The target is 291_t:CDS:1, a protein from the fungal family Gigasporaceae, and the sequence used here may be just one domain of it. Its site combines a helical surface with loops rich in basic and polar residues. The binder is an 86-residue minibinder. All structures and outcomes described here are model predictions, not experimental results.

Target sequence: MSSKNNDGFAIIQENPCPSQNSLQKEIDALFAVVYDLLKTLPIDLKLSVEEILAPREQNTEKQPRPQNRFILYRKAYIAHAKEEDPDRTRSMSIDEISKEAAQNWETLPRQAKQFFTILAEIADKRHKQLYPDYIYRPQKKETNEEFGEYIDYSECS

Starting binder: NNMSIPAYAPYLLALLIDADDAGAKNKDEIAESLVEKVRKELTLEQSKELLKEMEELQEEVNSEMVFVFINHLDEYIKKEEAAQAQ

Computed backbone of the complex, before any changes:
Amino acid sequence: MSSKNNDGFAIIQENPCPSQNSLQKEIDALFAVVYDLLKTLPIDLKLSVEEILAPREQNTEKQPRPQNRFILYRKAYIAHAKEEDPDRTRSMSIDEISKEAAQNWETLPRQAKQFFTILAEIADKRHKQLYPDYIYRPQKKETNEEFGEYIDYSECS
Amino acid sequence: NNMSIPAYAPYLLALLIDADDAGAKNKDEIAESLVEKVRKELTLEQSKELLKEMEELQEEVNSEMVFVFINHLDEYIKKEEAAQAQ
């Protein structure tokens, strides 16, 4: 009695197709880059790579959006702030701590910015594995032919 | 405490994404509130630079709240340019 549409979506999550294996190889390569950057990272992290990448708790009725590089950085920034001054950090609104994180992002060394940029790429690819039917169609003012191929999340189905 | 536009854009982006993820229903009101913050804190030239930054970031993020904010910011800038041209 199952519909054809449900079967298609279930297959991707439980039994990876060949493009899922290729995507996993890309993810593994990006992790190698991340761990290389970590060796010389000029900032102090209080979270592991996997803790930074951990998705937010999900509402089962909504597909989460992929985490961008600043959102990932803010997570790490908040964890560091909590360790350094927990009382101050608990008293800050999300607006206040986001502004503080953004000010610190501006002055980050290039290597640290690159670290979070690569983490965001991993998050994007993991999101594509979990939600291959997620609609990712940003509004844009300029056309970028390279992004056209990269934006097609339906490749695996 | 003068944030550069490359820092101001990710700050706003994070707030806009938070509003989306929270399921905010009054998106126009939230966008208007954030544009008012821009009006108070940035010059017109900085606001134009912010619009360019937000449009580039929009290509990296699929967010209704960012789209709504960009439209409101663009309207504000056009009104302000028209007022200064008189």

The binder's first helix runs along the site. A7, P10, Y11, A14 and I17 lie against the target's helices, while D18, D20 and D21 pair with target arginines. Farther along the binder, V61, N62 and F67 meet the target's loops. Each mutant is compared with the parent sequence, meaning the best design so far.

We begin with D18→V in the first helix, where the aspartate forms salt bridges with the target's R56 and R74. In simulations of the complex, this mutant binds far less favorably than the parent sequence. The valine touches target I94 and the binder shifts. A hydrophobic contact is probably poor compensation for leaving the arginines without their carboxylate.

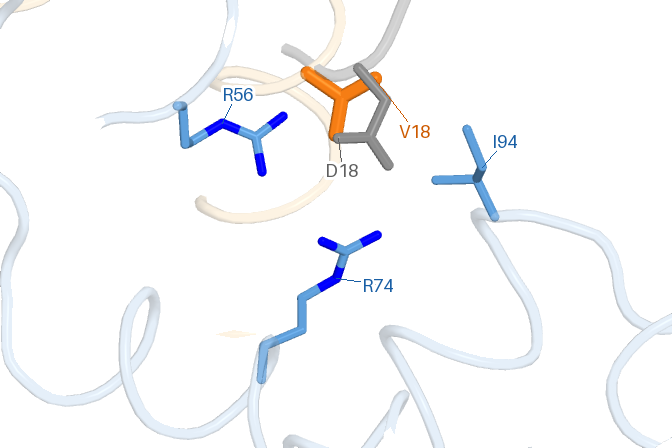
D18→V beside target R56, R74 and I94, with the old side chain gray, the new one orange and target residues blue. These views use one predicted model apiece and draw its polar contacts as dashes; the discussion ignores those that don't recur across predictions.

Y11→Q replaces a tyrosine in the same helix that hydrogen-bonds to target D95 and lies against D95, S98 and K99. Predicted binding is severely impaired. Glutamine reaches target S98, K99 and A102 but loses D95, and binder N62 gives up its backbone hydrogen bond to target R65. A flexible amide seems unable to replace the broad ring and its hydroxyl.

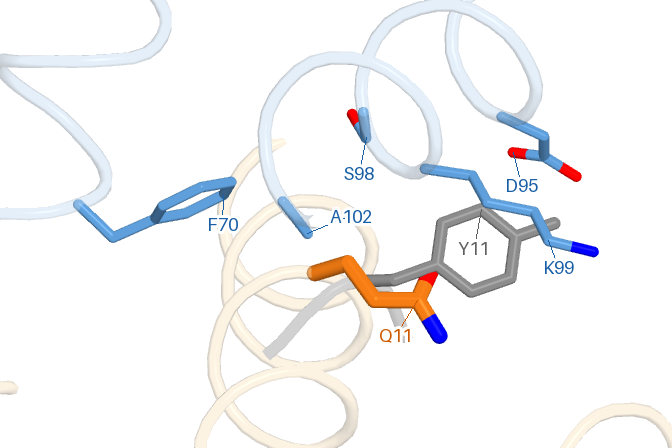
Y11→Q with target F70, D95, S98, K99 and A102.

N62→H changes a binder loop residue that makes a backbone hydrogen bond to target R65 and rests against Y136. Once this mutation is made, the modelled interaction is strengthened. Histidine keeps those contacts, adds target P66 and Y134, and hydrogen-bonds to Y134, while neighboring S63 gains a backbone hydrogen bond to target Y136. A flat, polar ring plausibly suits this patch of proline and tyrosines. H62 joins the parent sequence.

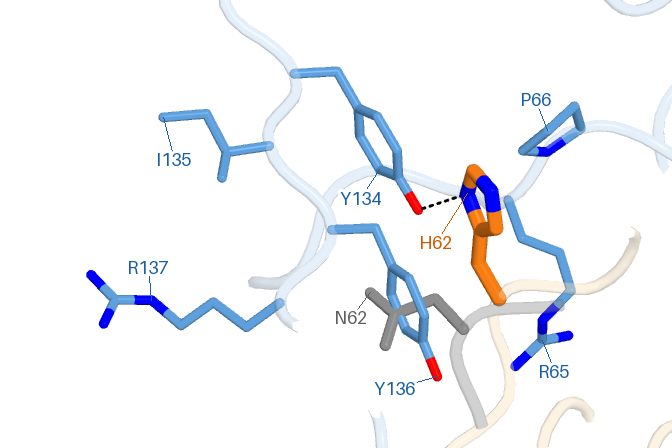
N62→H with target R65, P66, Y134 and Y136.

D18→A trims the aspartate that bridges target R56 and R74 to a methyl group. The computed outcome is a strongly destabilized complex. The mutant cannot be placed reliably on the target, so its contacts are unknown. Since alanine adds no bulk, the missing carboxylate is the likely cause.

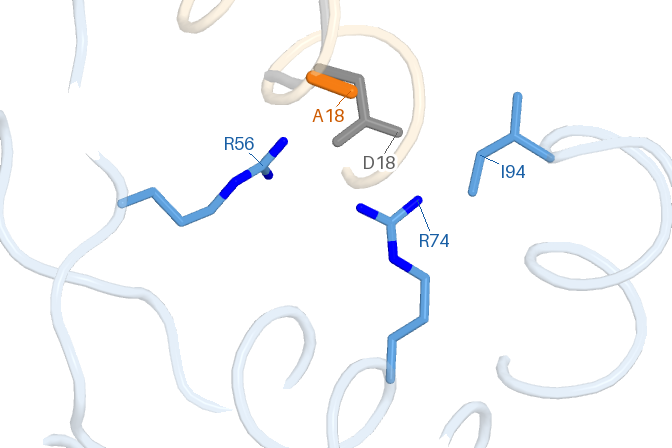
D18→A laid onto the earlier design's pose, with target R56, R74 and I94.

D18→W puts a large aromatic in place of the same partner of R56 and R74. In simulations, the mutant binds much less favorably than the parent sequence. Tryptophan touches target I94, and the binder moves, gaining contacts elsewhere but losing the backbone hydrogen bonds at its H62 and S63. Small, branched and large neutral residues all fare badly here, which points to a need for charge.

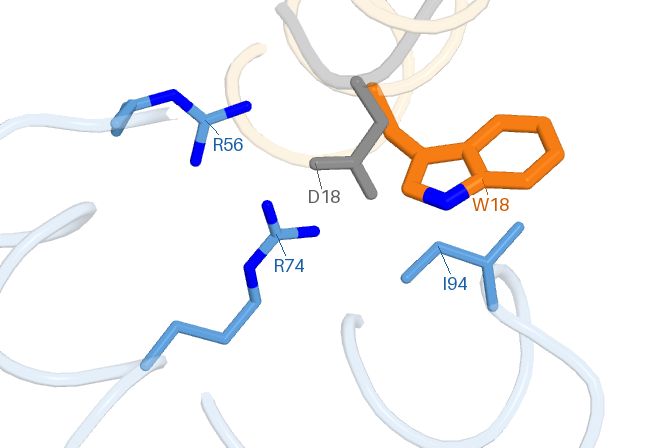
D18→W with target R56, R74 and I94.

Y11→K exchanges the ring lying on target D95, S98 and K99 for a long cationic chain. Binding is predicted to be greatly impaired. One might expect lysine to pair with D95, but the binder adopts a different orientation, with K11 salt-bridged to target E106. This suggests that the tyrosine helps set how the helix docks.

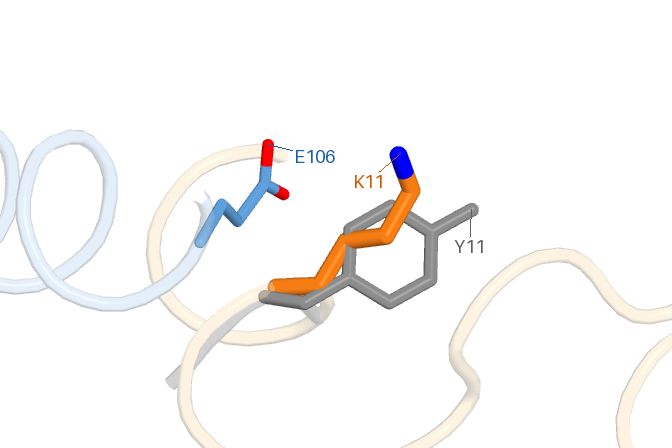
Y11→K with target E106, the old binder laid onto the new pose.

E64→M alters a residue in the binder's fourth helix that only grazes target K62 and Y136. With this mutation, the predicted interaction is about as strong as in the parent sequence, which is retained. Methionine settles against target P138, while binder A14 loses touch with target R74. This peripheral position apparently has little need of its charge.

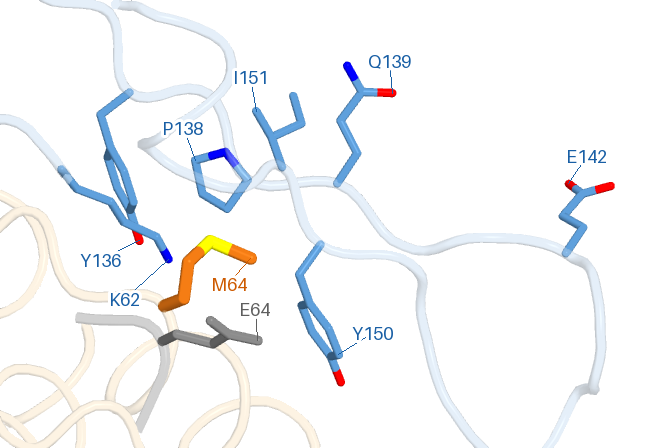
E64→M with target K62, Y136 and P138.

L13→F enlarges a first-helix residue that just brushes target N68. The modelled complex is essentially unchanged in stability, and the leucine stays. Phenylalanine contacts target N68 and I71, but the binder shifts: V61 leaves N68, and H62 and S63 lose their hydrogen bonds to target Y134 and Y136. The gain on the helix may be cancelled in the loop.

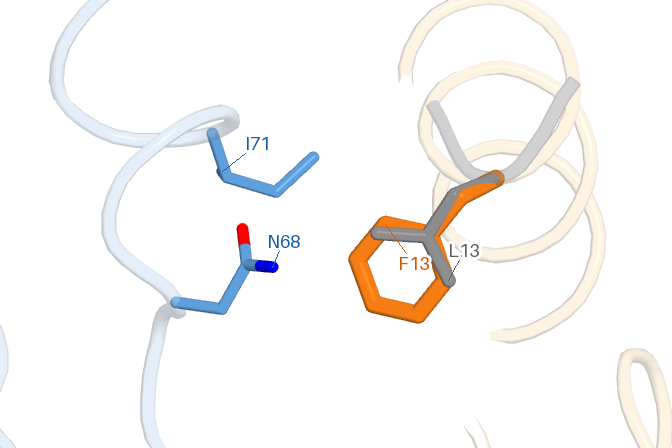
L13→F with target N68 and I71.

F67→M removes a fourth-helix ring that rests on target Q139 and K140. In simulations, this mutant binds about as favorably as the parent sequence, and is not kept. Methionine hardly reaches Q139. The binder slides, losing hydrogen bonds at H62 and S63 while its L13 and I17 meet target N68 and R65. The ring seems dispensable, perhaps because these contacts compensate.

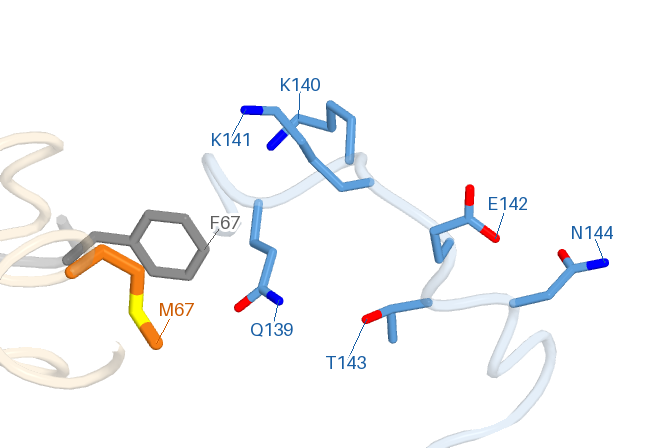
F67→M with target Q139 and K140.

A7→H enlarges an alanine early in the first helix, tucked against target A102 and E106. Predicted binding is impaired. Histidine keeps E106 but loses A102, and the result comes despite a salt bridge gained between binder E41 and target K99. The ring probably cannot sit as close to the target helix as a methyl can.

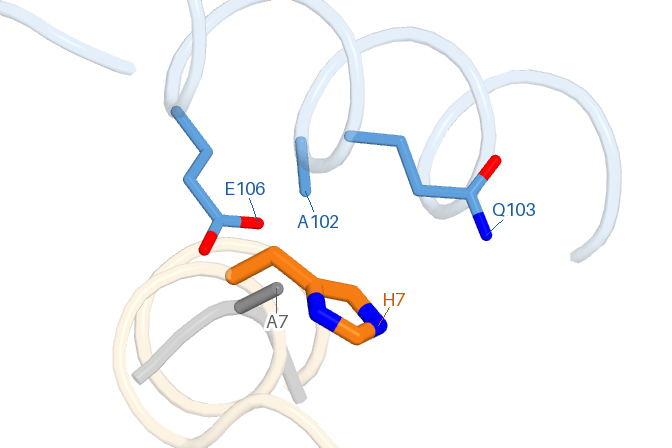
A7→H with target A102, Q103 and E106.

D20→E lengthens a first-helix acid that touches and salt-bridges target R65. Once it is made, the computed interaction is strengthened. Glutamate keeps the salt bridge, and binder A22 gains a backbone hydrogen bond to target N59. The extra methylene may let the charges stay paired while the end of the helix settles against the target loop. The parent sequence now carries E20 and H62.

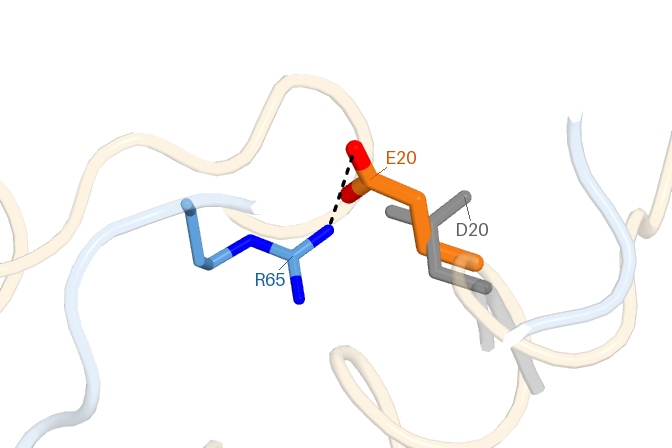
D20→E with target R65.

A7→H is tried on this new parent sequence, again replacing the methyl beside target A102 and E106. The predicted outcome is a greatly destabilized complex. Histidine touches target W105 and E106 but not A102, and binder P6 and A22 lose their contacts with target E106 and N59. Salt bridges gained by binder K37 and E41 do not make up for what again looks like excess bulk.

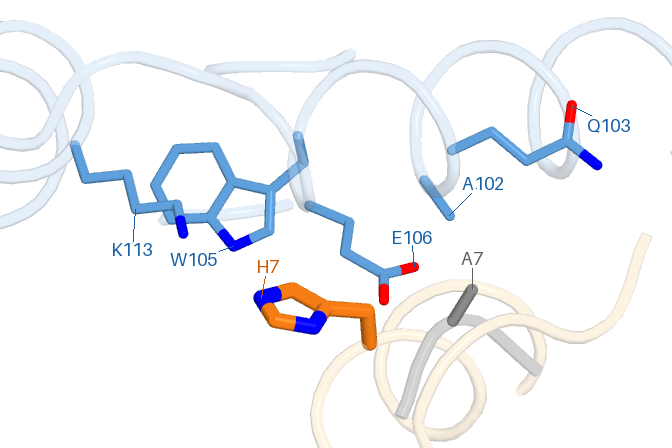
A7→H with target A102, Q103, W105 and E106.

Y11→Q is also repeated, removing the ring from target D95, S98 and K99. In simulations, the mutant binds far less favorably than the parent sequence. Glutamine touches only K99, and binder A14 and I17 come away from target F70 and I71. The tyrosine appears to help seat the hydrophobic face farther along the helix.

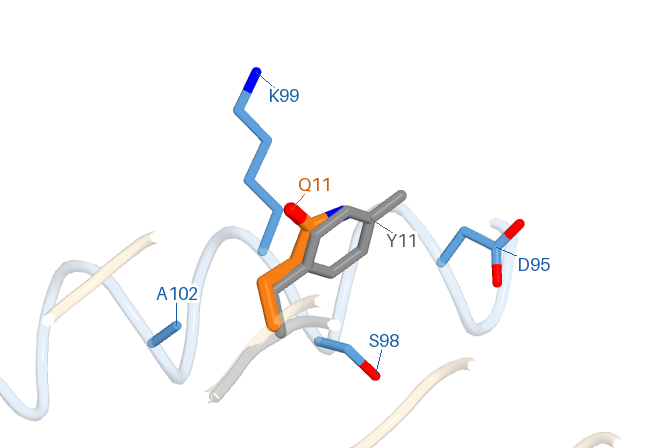
Y11→Q with target D95, S98, K99 and A102.

E20→W replaces the glutamate paired with target R65. Modelled binding is impaired. Tryptophan can stack on arginine, but here it only skims target T60 and R65. The binder shifts, and its A22 and H62 lose their backbone hydrogen bonds to the target. R65 seems better served by an acid of either length.

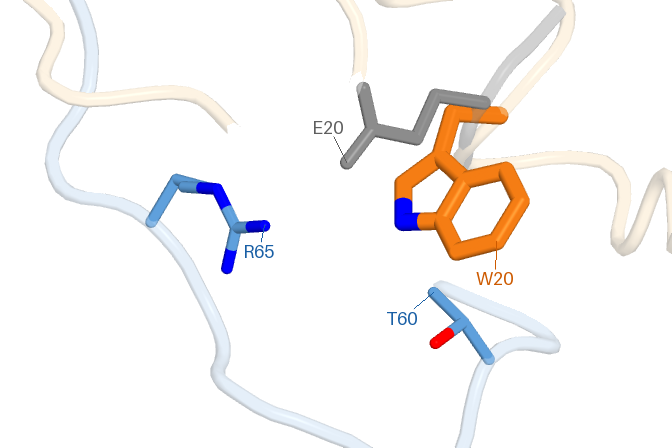
E20→W with target T60 and R65.

I17→P puts proline into the first helix where isoleucine lies against target I71. With this mutation, the predicted interaction is badly undermined, and no dependable binding arrangement emerges. Proline lacks the amide hydrogen that a helix needs, so it probably distorts the segment carrying D18, E20 and D21. That effect cannot be separated from the loss of the hydrophobic contact.

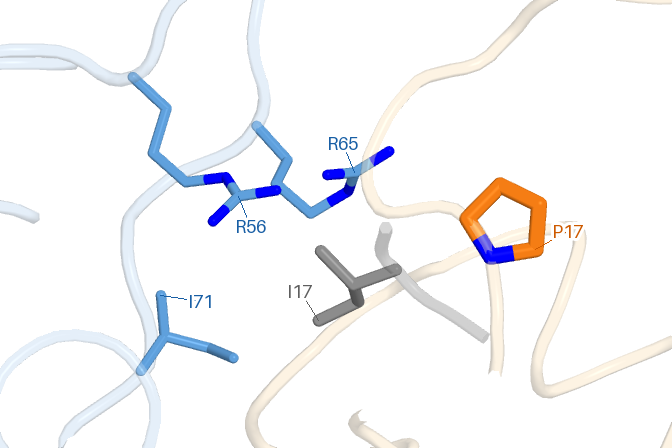
I17→P laid onto the earlier design's pose, with target R56, R65 and I71.

P10→F replaces a first-helix proline that rests on target F70. The computed stability of the complex is about the same, so the proline remains. Phenylalanine reaches target R69, F70 and W105, and binder K37 and E60 gain salt bridges, while binder P6 and H62 lose contact with target E106 and P66. There is evidently room for a ring, though the contacts do not clearly explain why it brings no benefit.

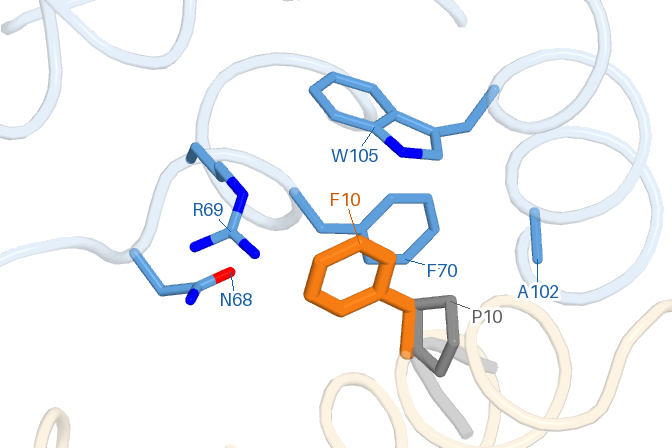
P10→F with target R69, F70 and W105.

Y11→H offers a smaller ring in place of the tyrosine on target D95, S98 and K99. In simulations, this mutant binds much less favorably than the parent sequence. Histidine hydrogen-bonds to D95, including its backbone, and still touches S98 and K99. Yet binder A14 leaves target F70, and H62 loses its backbone bond to target R65. Hydrogen bonding to D95 is therefore unlikely to be enough, and tyrosine's size and shape probably matter too.

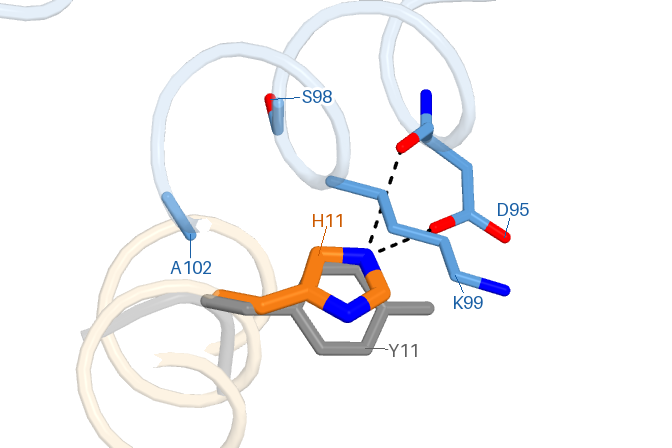
Y11→H with target D95, S98, K99 and A102.

A7→T modestly enlarges the alanine facing target A102 and E106. Binding is predicted to be impaired. Threonine touches target A102 and Q103 and hydrogen-bonds to E106, but binder I17 leaves target I71, and A22 and H62 lose backbone hydrogen bonds. As with histidine, a larger side chain seems to disturb the fit of the helix.

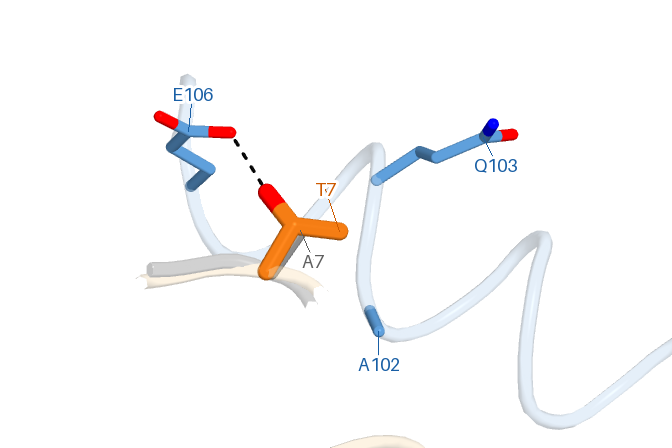
A7→T with target A102, Q103 and E106.

The best design carries N62→H and D20→E. It is predicted to bind far better than the starting binder, and its interface is modelled with confidence.

Final binder: NNMSIPAYAPYLLALLIDAEDAGAKNKDEIAESLVEKVRKELTLEQSKELLKEMEELQEEVHSEMVFVFINHLDEYIKKEEAAQAQ

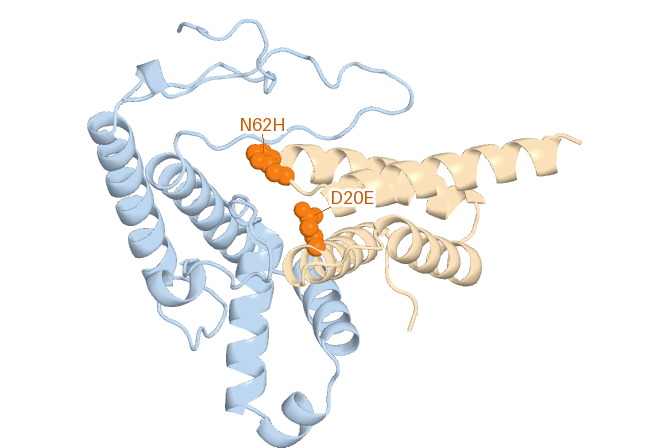
The final complex, with the target pale blue, the binder pale orange and the side chains that differ from the start as orange spheres.

The predictions favor a binder with an unbroken helix that presents acids to the target's arginines. Binder D18 needs its carboxylate for R56 and R74, and position 20 does best with glutamate against R65. D21 also pairs with R56 and R65, though it is never mutated. Along the same helix, the models prefer tyrosine at 11 against target D95, S98 and K99, a small alanine at 7 against A102 and E106, and isoleucine over proline at 17 against I71. In the binder's loop, histidine at 62 suits target P66, Y134 and Y136.

Binder positions 10, 13, 64 and 67 each accept the substitution tried, with no predicted gain. The changes to avoid are neutralizing the acids at 18 or 20, replacing Y11, enlarging A7 and putting proline in the middle of the helix. A new local contact tends to help the predicted binding only when the rest of the interface stays in place.